# Minibinder variants against an ISXO2-like transposase domain

The target was the ISXO2-like transposase domain-containing protein.

Target sequence: MKNRYFKNSKLSEAKFREILRYFALDLTATECAALSHVSVRSINDIYLKIRQGLVVIYLQNSLLKGDLEADESYFGARRVRGKRGRCASGKTIVFGLLKRNGNIYTEIIPDASRASLQAIIRGRADINSIIHTDGWRGYDGLVDIGFDKHFRVNHGADEFAIGSNHVNGIESFWSYAKRRMVQFNGVHKHTFLLYLKETEFRFNNRKTNLYKSLLVMLRNDPL

Starting binder: MDEYYKILFKVVQLVFKTENPKVGKRLAEKYKEFLFLPIKDYEELVRRIKELYEELKRIAEAN

The predicted pose of the binder on its target:
């Protein structure tokens, strides 16, 4: 029987659905291979293709609107100073834009400059949104480019948010993402992108049936 | 600043900047083609994403 989710696959649709359930449960390729009786190499190839599909989907996301938390975070291992680690590569910078009680959008950015941050926010946030940021100066000038309100939170004085002016939601996402992504330190740049967007997808489906979300995605755009 | 990530950022901004749904769909399809390429090393990755960005610009400008 043809596989509606994975064109030209040797896998039956039933076997593919089983593997997709294990992926949705966030099982490792080794665990999935053991349970499905499919080789680890084949599971790794399938997992890769699913992740590639997840990256494509984020290009179709609608603008976020409402109360939005904007922040950046730094990913990657720090090299211990020494001859071998003398020219350690810089960390990967990831921008996040989180609708409170909603979805996050993430993007790898080349730097945390005002130009880079404003470009993303203008492109992904509805102009009527309220933007909450930390104290980083790169977020300066959001009102100047047309946003109704921009609130800046000062965490450096051991203060917690006062009222609705906070970035607690996106800080929770960074904690989740860092725990998940730590095992991928030192991976190829393209591989980091794939894992980042998988992490985003899992977060955005944390209150829904992730397996069903994957099925809908793959029916609409098969692998 | 990583060259692949620099160009990736430009690609993503170009796709999101495009408001015409038909043009946006074409750009996303080209991006999907890039994602599924069997790229062997970092030098090829940078070359391919540069080629993608130039093609996306051409498609966006033609419409």
């Amino acid at each position: 029987m043809k596989n509606r989710y994975f064109k030209n696959s040797k896998l039956s649709e039933a076997k593919f659905r089983e593997i997709l359930r294990y992926f949705a449960l966030d099982l490792t390729a080794t665990e999935c291979a053991a349970l499905s009786h499919v080789s680890v190499r084949s599971i790794n190839d399938i997992y890769l293709k699913i992740r590639q599909g997840l990256v494509v989907i984020y290009l179709q996301n609608s603008l976020l609107k409402g109360d939005l938390e904007a922040d950046e975070s730094y990913f990657g291992a720090r090299r211990v100073r020494g001859k071998r680690g003398r020219c350690a590569s810089g960390k990967t910078i990831v921008f996040g834009l989180l609708k409170r009680n909603g979805n996050i959008y993430t993007e790898i950015i080349p730097d945390a400059s005002r130009a880079s941050l404003q470009a993303i926010i203008r492109g992904r946030a509805d102009i009527n949104s309220i933007i909450h940021t930390d104290g980083w100066r790169g977020y300066d000038g959001l009102v100047d480019i047309g946003f109704d309100k921009h609130f800046r939170v000062n965490h450096g004085a051991d203060e917690f948010a006062i009222g609705s002016n906070h970035v607690n939601g996106i800080e929770s996402f960074w904690s989740y993402a860092k725990r998940r992504m730590v095992q991928f330190n030192g991976v190829h740049k393209h591989t980091f992108l794939l894992y980042l967007k998988e992490t985003e997808f899992r977060f955005n489906n944390r209150k829904t049936n992730l397996y069903k979300s994957l099925l809908v995605m793959l029916r609409n755009d098969p692998l | 600043m990583d060259e692949y990530y620099k160009i990736l950022f430009k690609v993503v901004q170009l796709v999101f900047k495009t408001e015409n749904p038909k043009v946006g769909k074409r750009l996303a399809e080209k991006y999907k083609e890039f994602l599924f390429l069997p790229i062997k090393d970092y030098e090829e990755l940078v070359r391919r994403i540069k080629e993608l960005y130039e093609e996306l610009k051409r498609i966006a400008e033609a419409n």

All structures and binding effects here were predicted by computation, not measured at the bench.

## Binder helix 2

The first mutant, E29H, was predicted to be highly damaging relative to the start. Binder Glu29 had no consistent target partner, and with histidine the complex could not be modelled reliably. The contacts did not explain this, and the start remained the current lead.

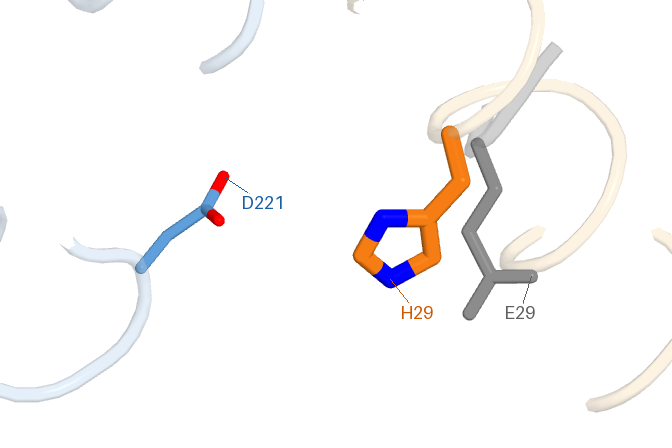
E29H near target Asp221, with the old side chain gray, the new one orange and the target blue. The close-ups each come from a single predicted structure, whose polar contacts are dashed; the text goes by what most predictions agree on, which may be fewer bonds.

Together, E33D and F36V were predicted to be advantageous, and both entered the current lead. Binder position 33 made no lasting contact either way. Binder Phe36 had rested against target Lys49 and Gln52, whereas valine only grazed Gln52. Binder Phe34 gained packing with target His190, and binder Tyr5 switched its hydrogen bond from the target's Lys189 backbone to Thr92. A smaller side chain may have let the helix settle differently, but neither edit was tested alone.

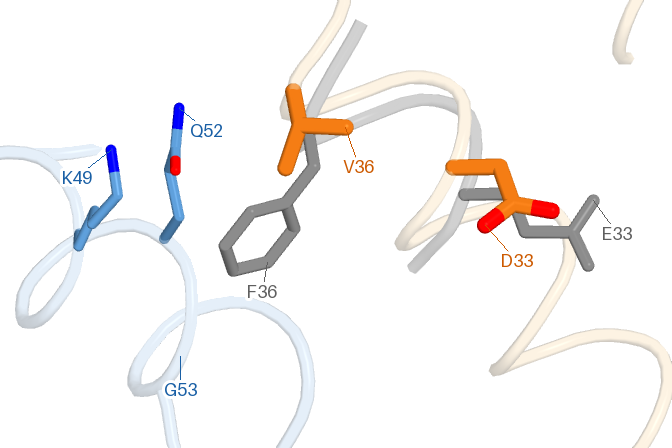
F36V and E33D, with target Lys49, Gln52 and Gly53.

## Binder helix 1

Y4H was predicted to be severely damaging. Binder Tyr4 had lain against target Lys189 and His190, hydrogen-bonding to the latter. The mutant had no dependable binding mode, perhaps because the smaller, more polar ring could not do both jobs.

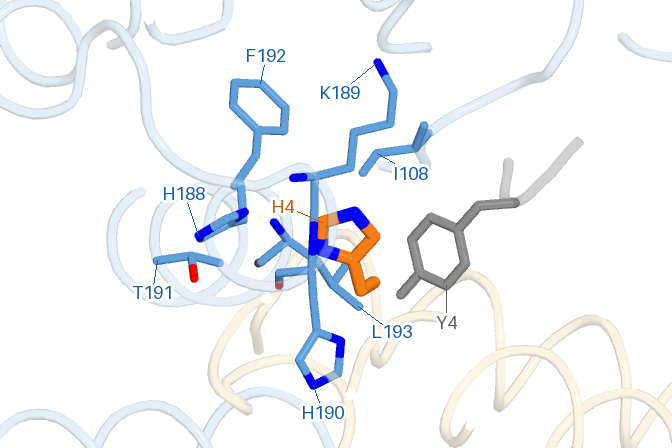
Y4H overlaid on the current lead's pose, near target Lys189 and His190.

The prediction for V12N was also highly damaging. Binder Val12 had packed against target Glu107, and asparagine left the docking uncertain. With target Tyr58 and Leu59 nearby, an amide may have shed water without finding good hydrogen-bond partners.

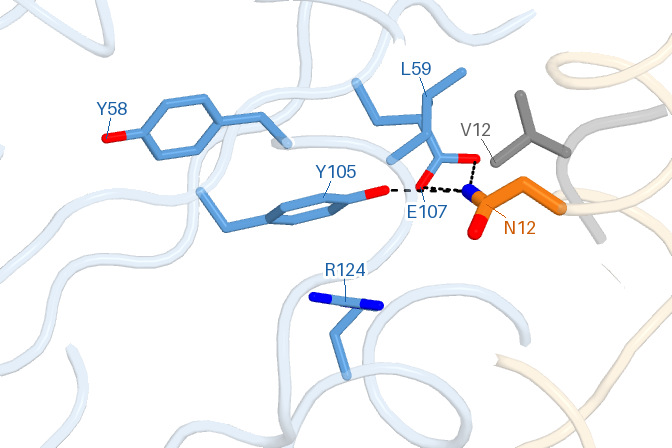
V12N among target Tyr58, Leu59 and Glu107.

K6W came out as strongly damaging in the prediction. Binder Lys6 had only brushed target Pro110, yet the mutant could not be placed reliably. With so little contact to lose, the bulk of tryptophan was a plausible cause.

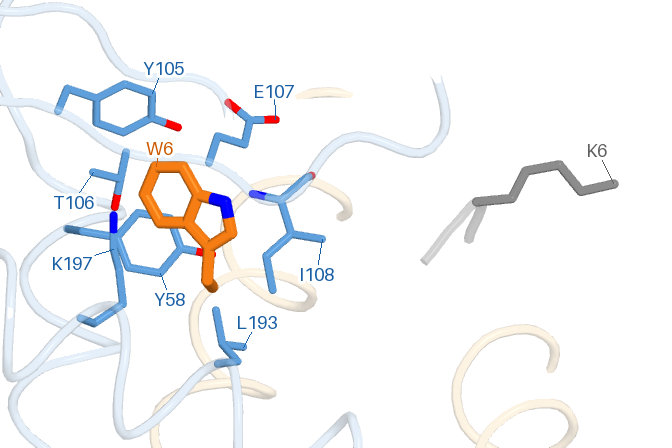
K6W superimposed on the current lead's pose, with target Tyr105, Glu107 and Ile108.

Y4T was predicted to be very damaging, and no clear complex emerged. Threonine retained a hydroxyl but probably lacked the reach and surface that tyrosine had offered target Lys189 and His190, consistent with the histidine result.

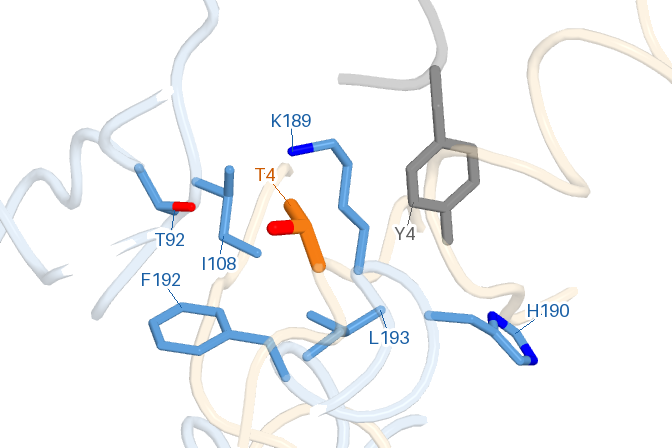
Y4T laid onto the current lead's pose, beside target Lys189 and His190.

Next door, Y5K was predicted to be severely damaging. Binder Tyr5 had nestled against target Thr92, Ile108 and Lys189 while hydrogen-bonding to Thr92. Lysine gave no trustworthy pose. A flexible cation was probably a poor substitute for a ring, especially beside a target lysine.

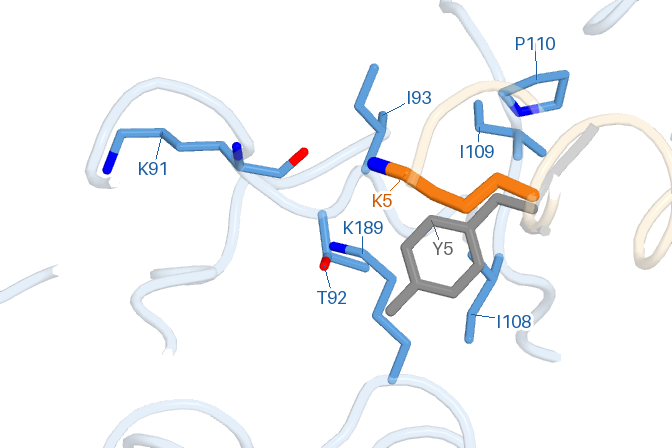
Y5K overlaid on the current lead's pose, with target Thr92, Ile108 and Lys189.

Pairing Y5R with K6E was likewise predicted to be highly damaging. The binder lost its Tyr5 ring and reversed a charge near target Pro110, leaving its placement unresolved. This fitted the Y5K result, although either edit could have contributed.

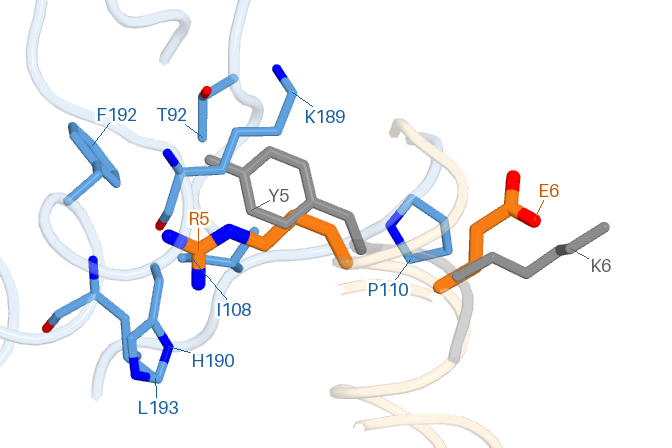
Y5R and K6E on the current lead's pose, near target Thr92, Ile108 and Pro110.

## Contacts across the three binder helices

A mutant carrying Y31T and V36H was predicted to be strongly damaging. On binder helix 2, Tyr31 had covered target Val55 and Leu59, while binder Val36 lightly touched target Gln52. No reliable arrangement remained. Polar replacements may have suited this face poorly, but their effects could not be separated.

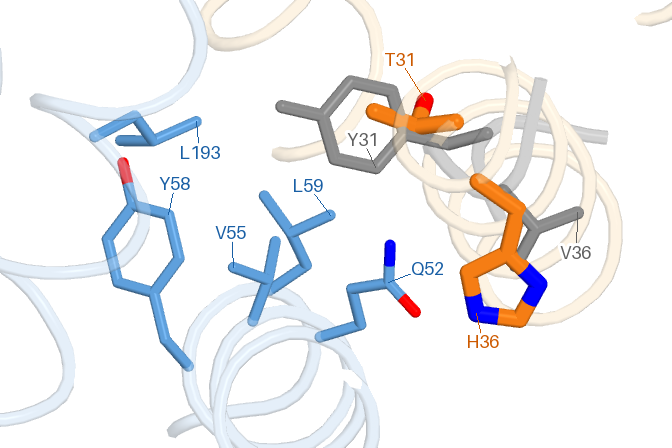
Y31T and V36H, with target Gln52, Val55 and Leu59.

For Q13F, on helix 1, the predicted effect was very damaging. Binder Gln13 had hydrogen-bonded to target Glu107. Phenylalanine could not supply that bond and added bulk near a carboxylate, which may explain why its docking was uncertain.

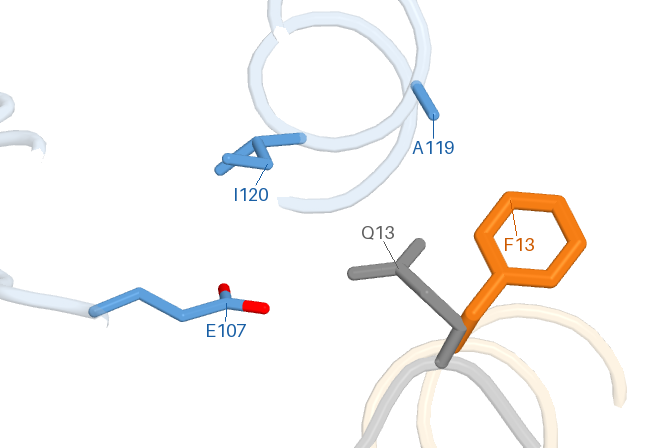
Q13F superimposed on the current lead's pose, near target Glu107, Ala119 and Ile120.

On helix 3, L45T was predicted to be highly damaging. Binder Leu45 had leaned on target His190, whereas threonine packed against and hydrogen-bonded to target His188. Binder Tyr5 also moved its hydrogen bond from target Thr92 back to the Lys189 backbone. The new polar contact apparently did not repay the loss of leucine's nonpolar surface.

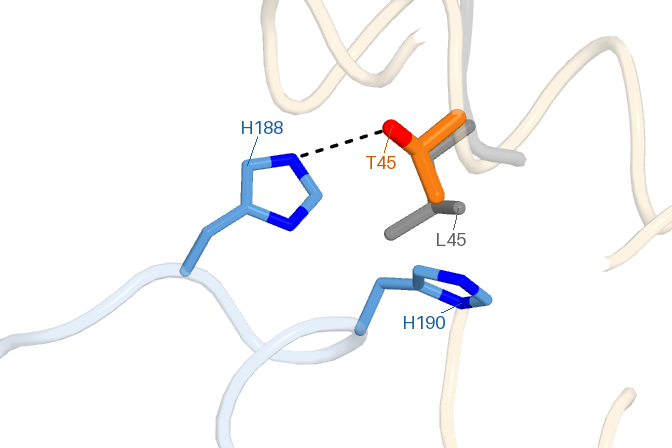
L45T beside target His188 and His190.

D2N combined with L8E was predicted to be severely damaging. Asp2, in the binder's opening loop, had formed a salt bridge with target Lys189, and Leu8 on binder helix 1 had met target Leu193. The mutant had no credible pose. Neutralizing a salt-bridge partner or putting a charge against leucine could each have been costly.

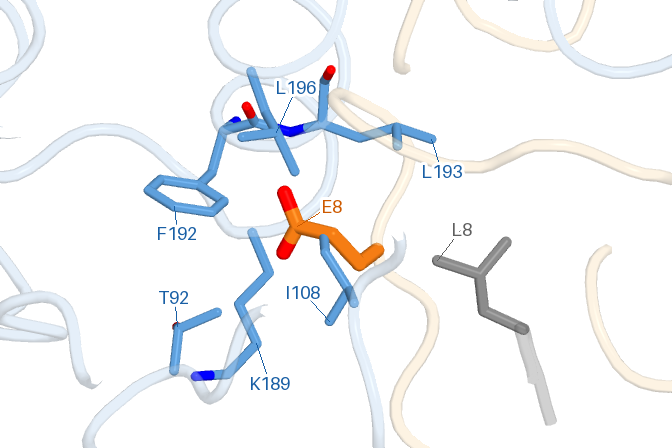
L8E overlaid on the current lead's pose, with target Lys189, Phe192 and Leu193.

On its own, V36N was predicted to be strongly damaging. Binder Val36 had only skimmed target Gln52, so lost contacts hardly explained the unresolved complex. Since phenylalanine and valine both supported a defined interface, nonpolar character may have mattered here.

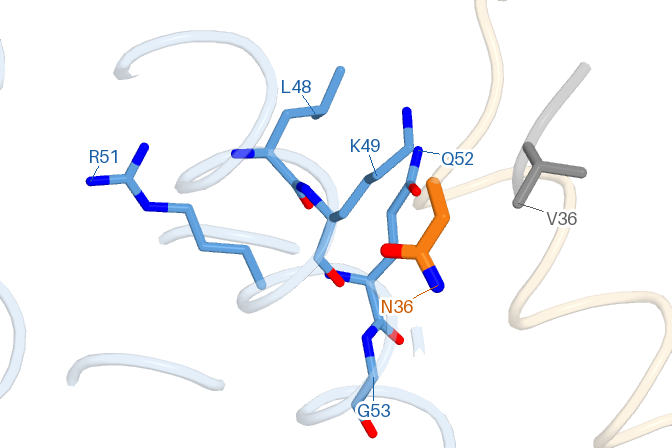
V36N laid onto the current lead's pose, near target Leu48, Lys49 and Gln52.

Y5R returned alongside A28Q, and the pair was predicted to be very damaging. Binder Ala28, on helix 2, had made glancing contact with target Val56 and Gln60. The mutant could not be docked with confidence. Losing tyrosine's grip on target Thr92, Ile108 and Lys189 may have sufficed, though crowding by glutamine was also possible. The current lead still carried only E33D and F36V.

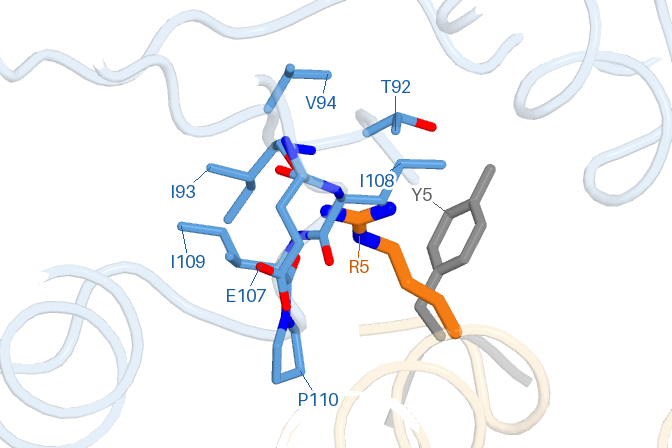
Y5R on the current lead's pose, among target Thr92, Glu107 and Ile108.

## The surface around target Val56 and Leu59

Y31V was predicted to be highly advantageous and joined the current lead. Binder Tyr31 had contacted target Val55 and Leu59, while valine kept only Leu59. Nearby, binder Ala28 settled against target Val56, and binder Lys25 gained packing with target Gln60 and a salt bridge to Asp221.

The binder also gave up contacts: Tyr4's hydrogen bond to target His190, Leu8's packing with target Leu193, and Lys32's salt bridge to target Asp221. A compact hydrophobic residue probably let helix 2 seat better overall. Threonine, tried earlier, had a similar shape but was polar and came with V36H, so that comparison was only suggestive.

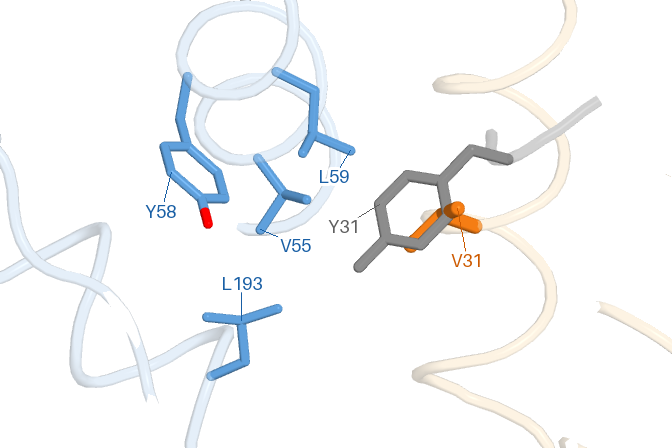
Y31V facing target Val55, Tyr58, Leu59 and Leu193.

Tried in this background, E29H was predicted to be advantageous and was carried forward. Binder Glu29 had now been sitting near the like charge of target Asp221. Histidine removed that likely repulsion, hydrogen-bonded to Asp221 and packed against target Val56. Binder Phe34 gained packing and a backbone hydrogen bond with target His190, while binder Leu37 lost its backbone bond there and binder Leu35 left target Leu193.

The same edit had been predicted to be highly damaging at the start. The intervening edits had presumably brought position 29 within useful reach of the target.

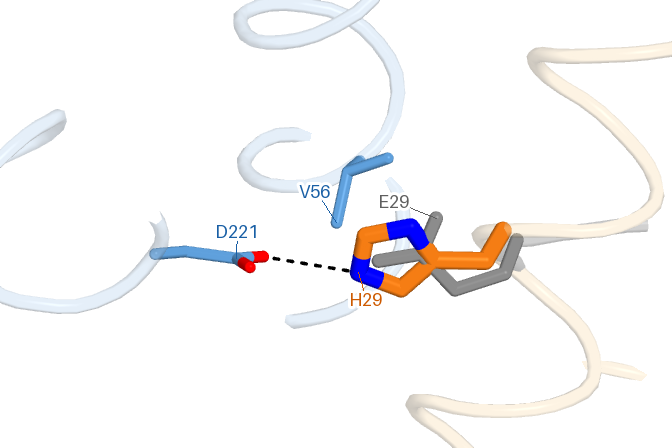
E29H with target Val56 and Asp221.

## The site around target Thr92

Y5Q was predicted to be damaging and was not kept. Glutamine preserved the hydrogen bond to target Thr92 and contact with Ile108, but lost tyrosine's packing against Thr92 and Lys189. Binder Phe16 lost target Tyr58 and binder Phe34 lost target His190, although binder Leu35 and Leu37 regained their earlier contacts. The hydrogen bond alone seemed unable to replace the ring.

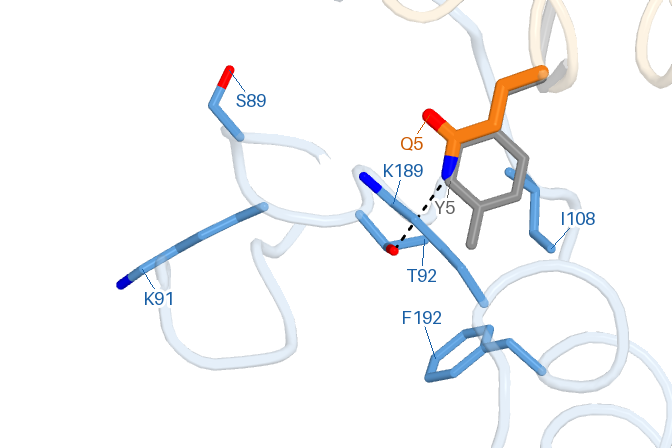
Y5Q near target Thr92, Ile108 and Lys189.

## The whole interface

The best design overall carried E29H, Y31V, E33D and F36V, a combination predicted to be highly advantageous over the start.

Final binder: MDEYYKILFKVVQLVFKTENPKVGKRLAHKVKDFLVLPIKDYEELVRRIKELYEELKRIAEAN

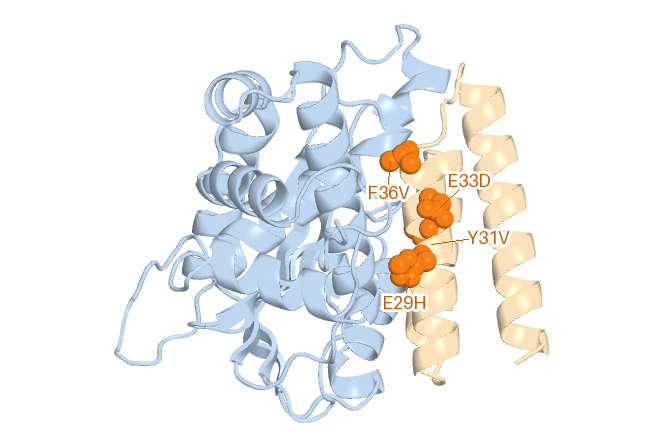
The final complex, with the target pale blue, the binder pale orange and side chains differing from the start as orange spheres.

On binder helix 1, the predictions favored tyrosines that both packed and hydrogen-bonded: Tyr4 at target His190 and Tyr5 at target Thr92. Binder Phe9 covered target Ile109, Pro110 and Ile120, and binder Phe16 met target Tyr58, Leu59 and Tyr105, though neither was varied. Binder Asp2 paired with target Lys189.

On binder helix 2, they favored compact hydrophobic residues, clearly at 31 against target Leu59 and less certainly at 36. With those present, binder Lys25 and His29 complemented target Asp221. On helix 3, leucine was preferred to threonine at 45, against target His190.

The predictions argued against replacing either interface tyrosine on helix 1, placing large aromatics at binder positions 6 or 13, and putting polar side chains at 12, 36 or 45.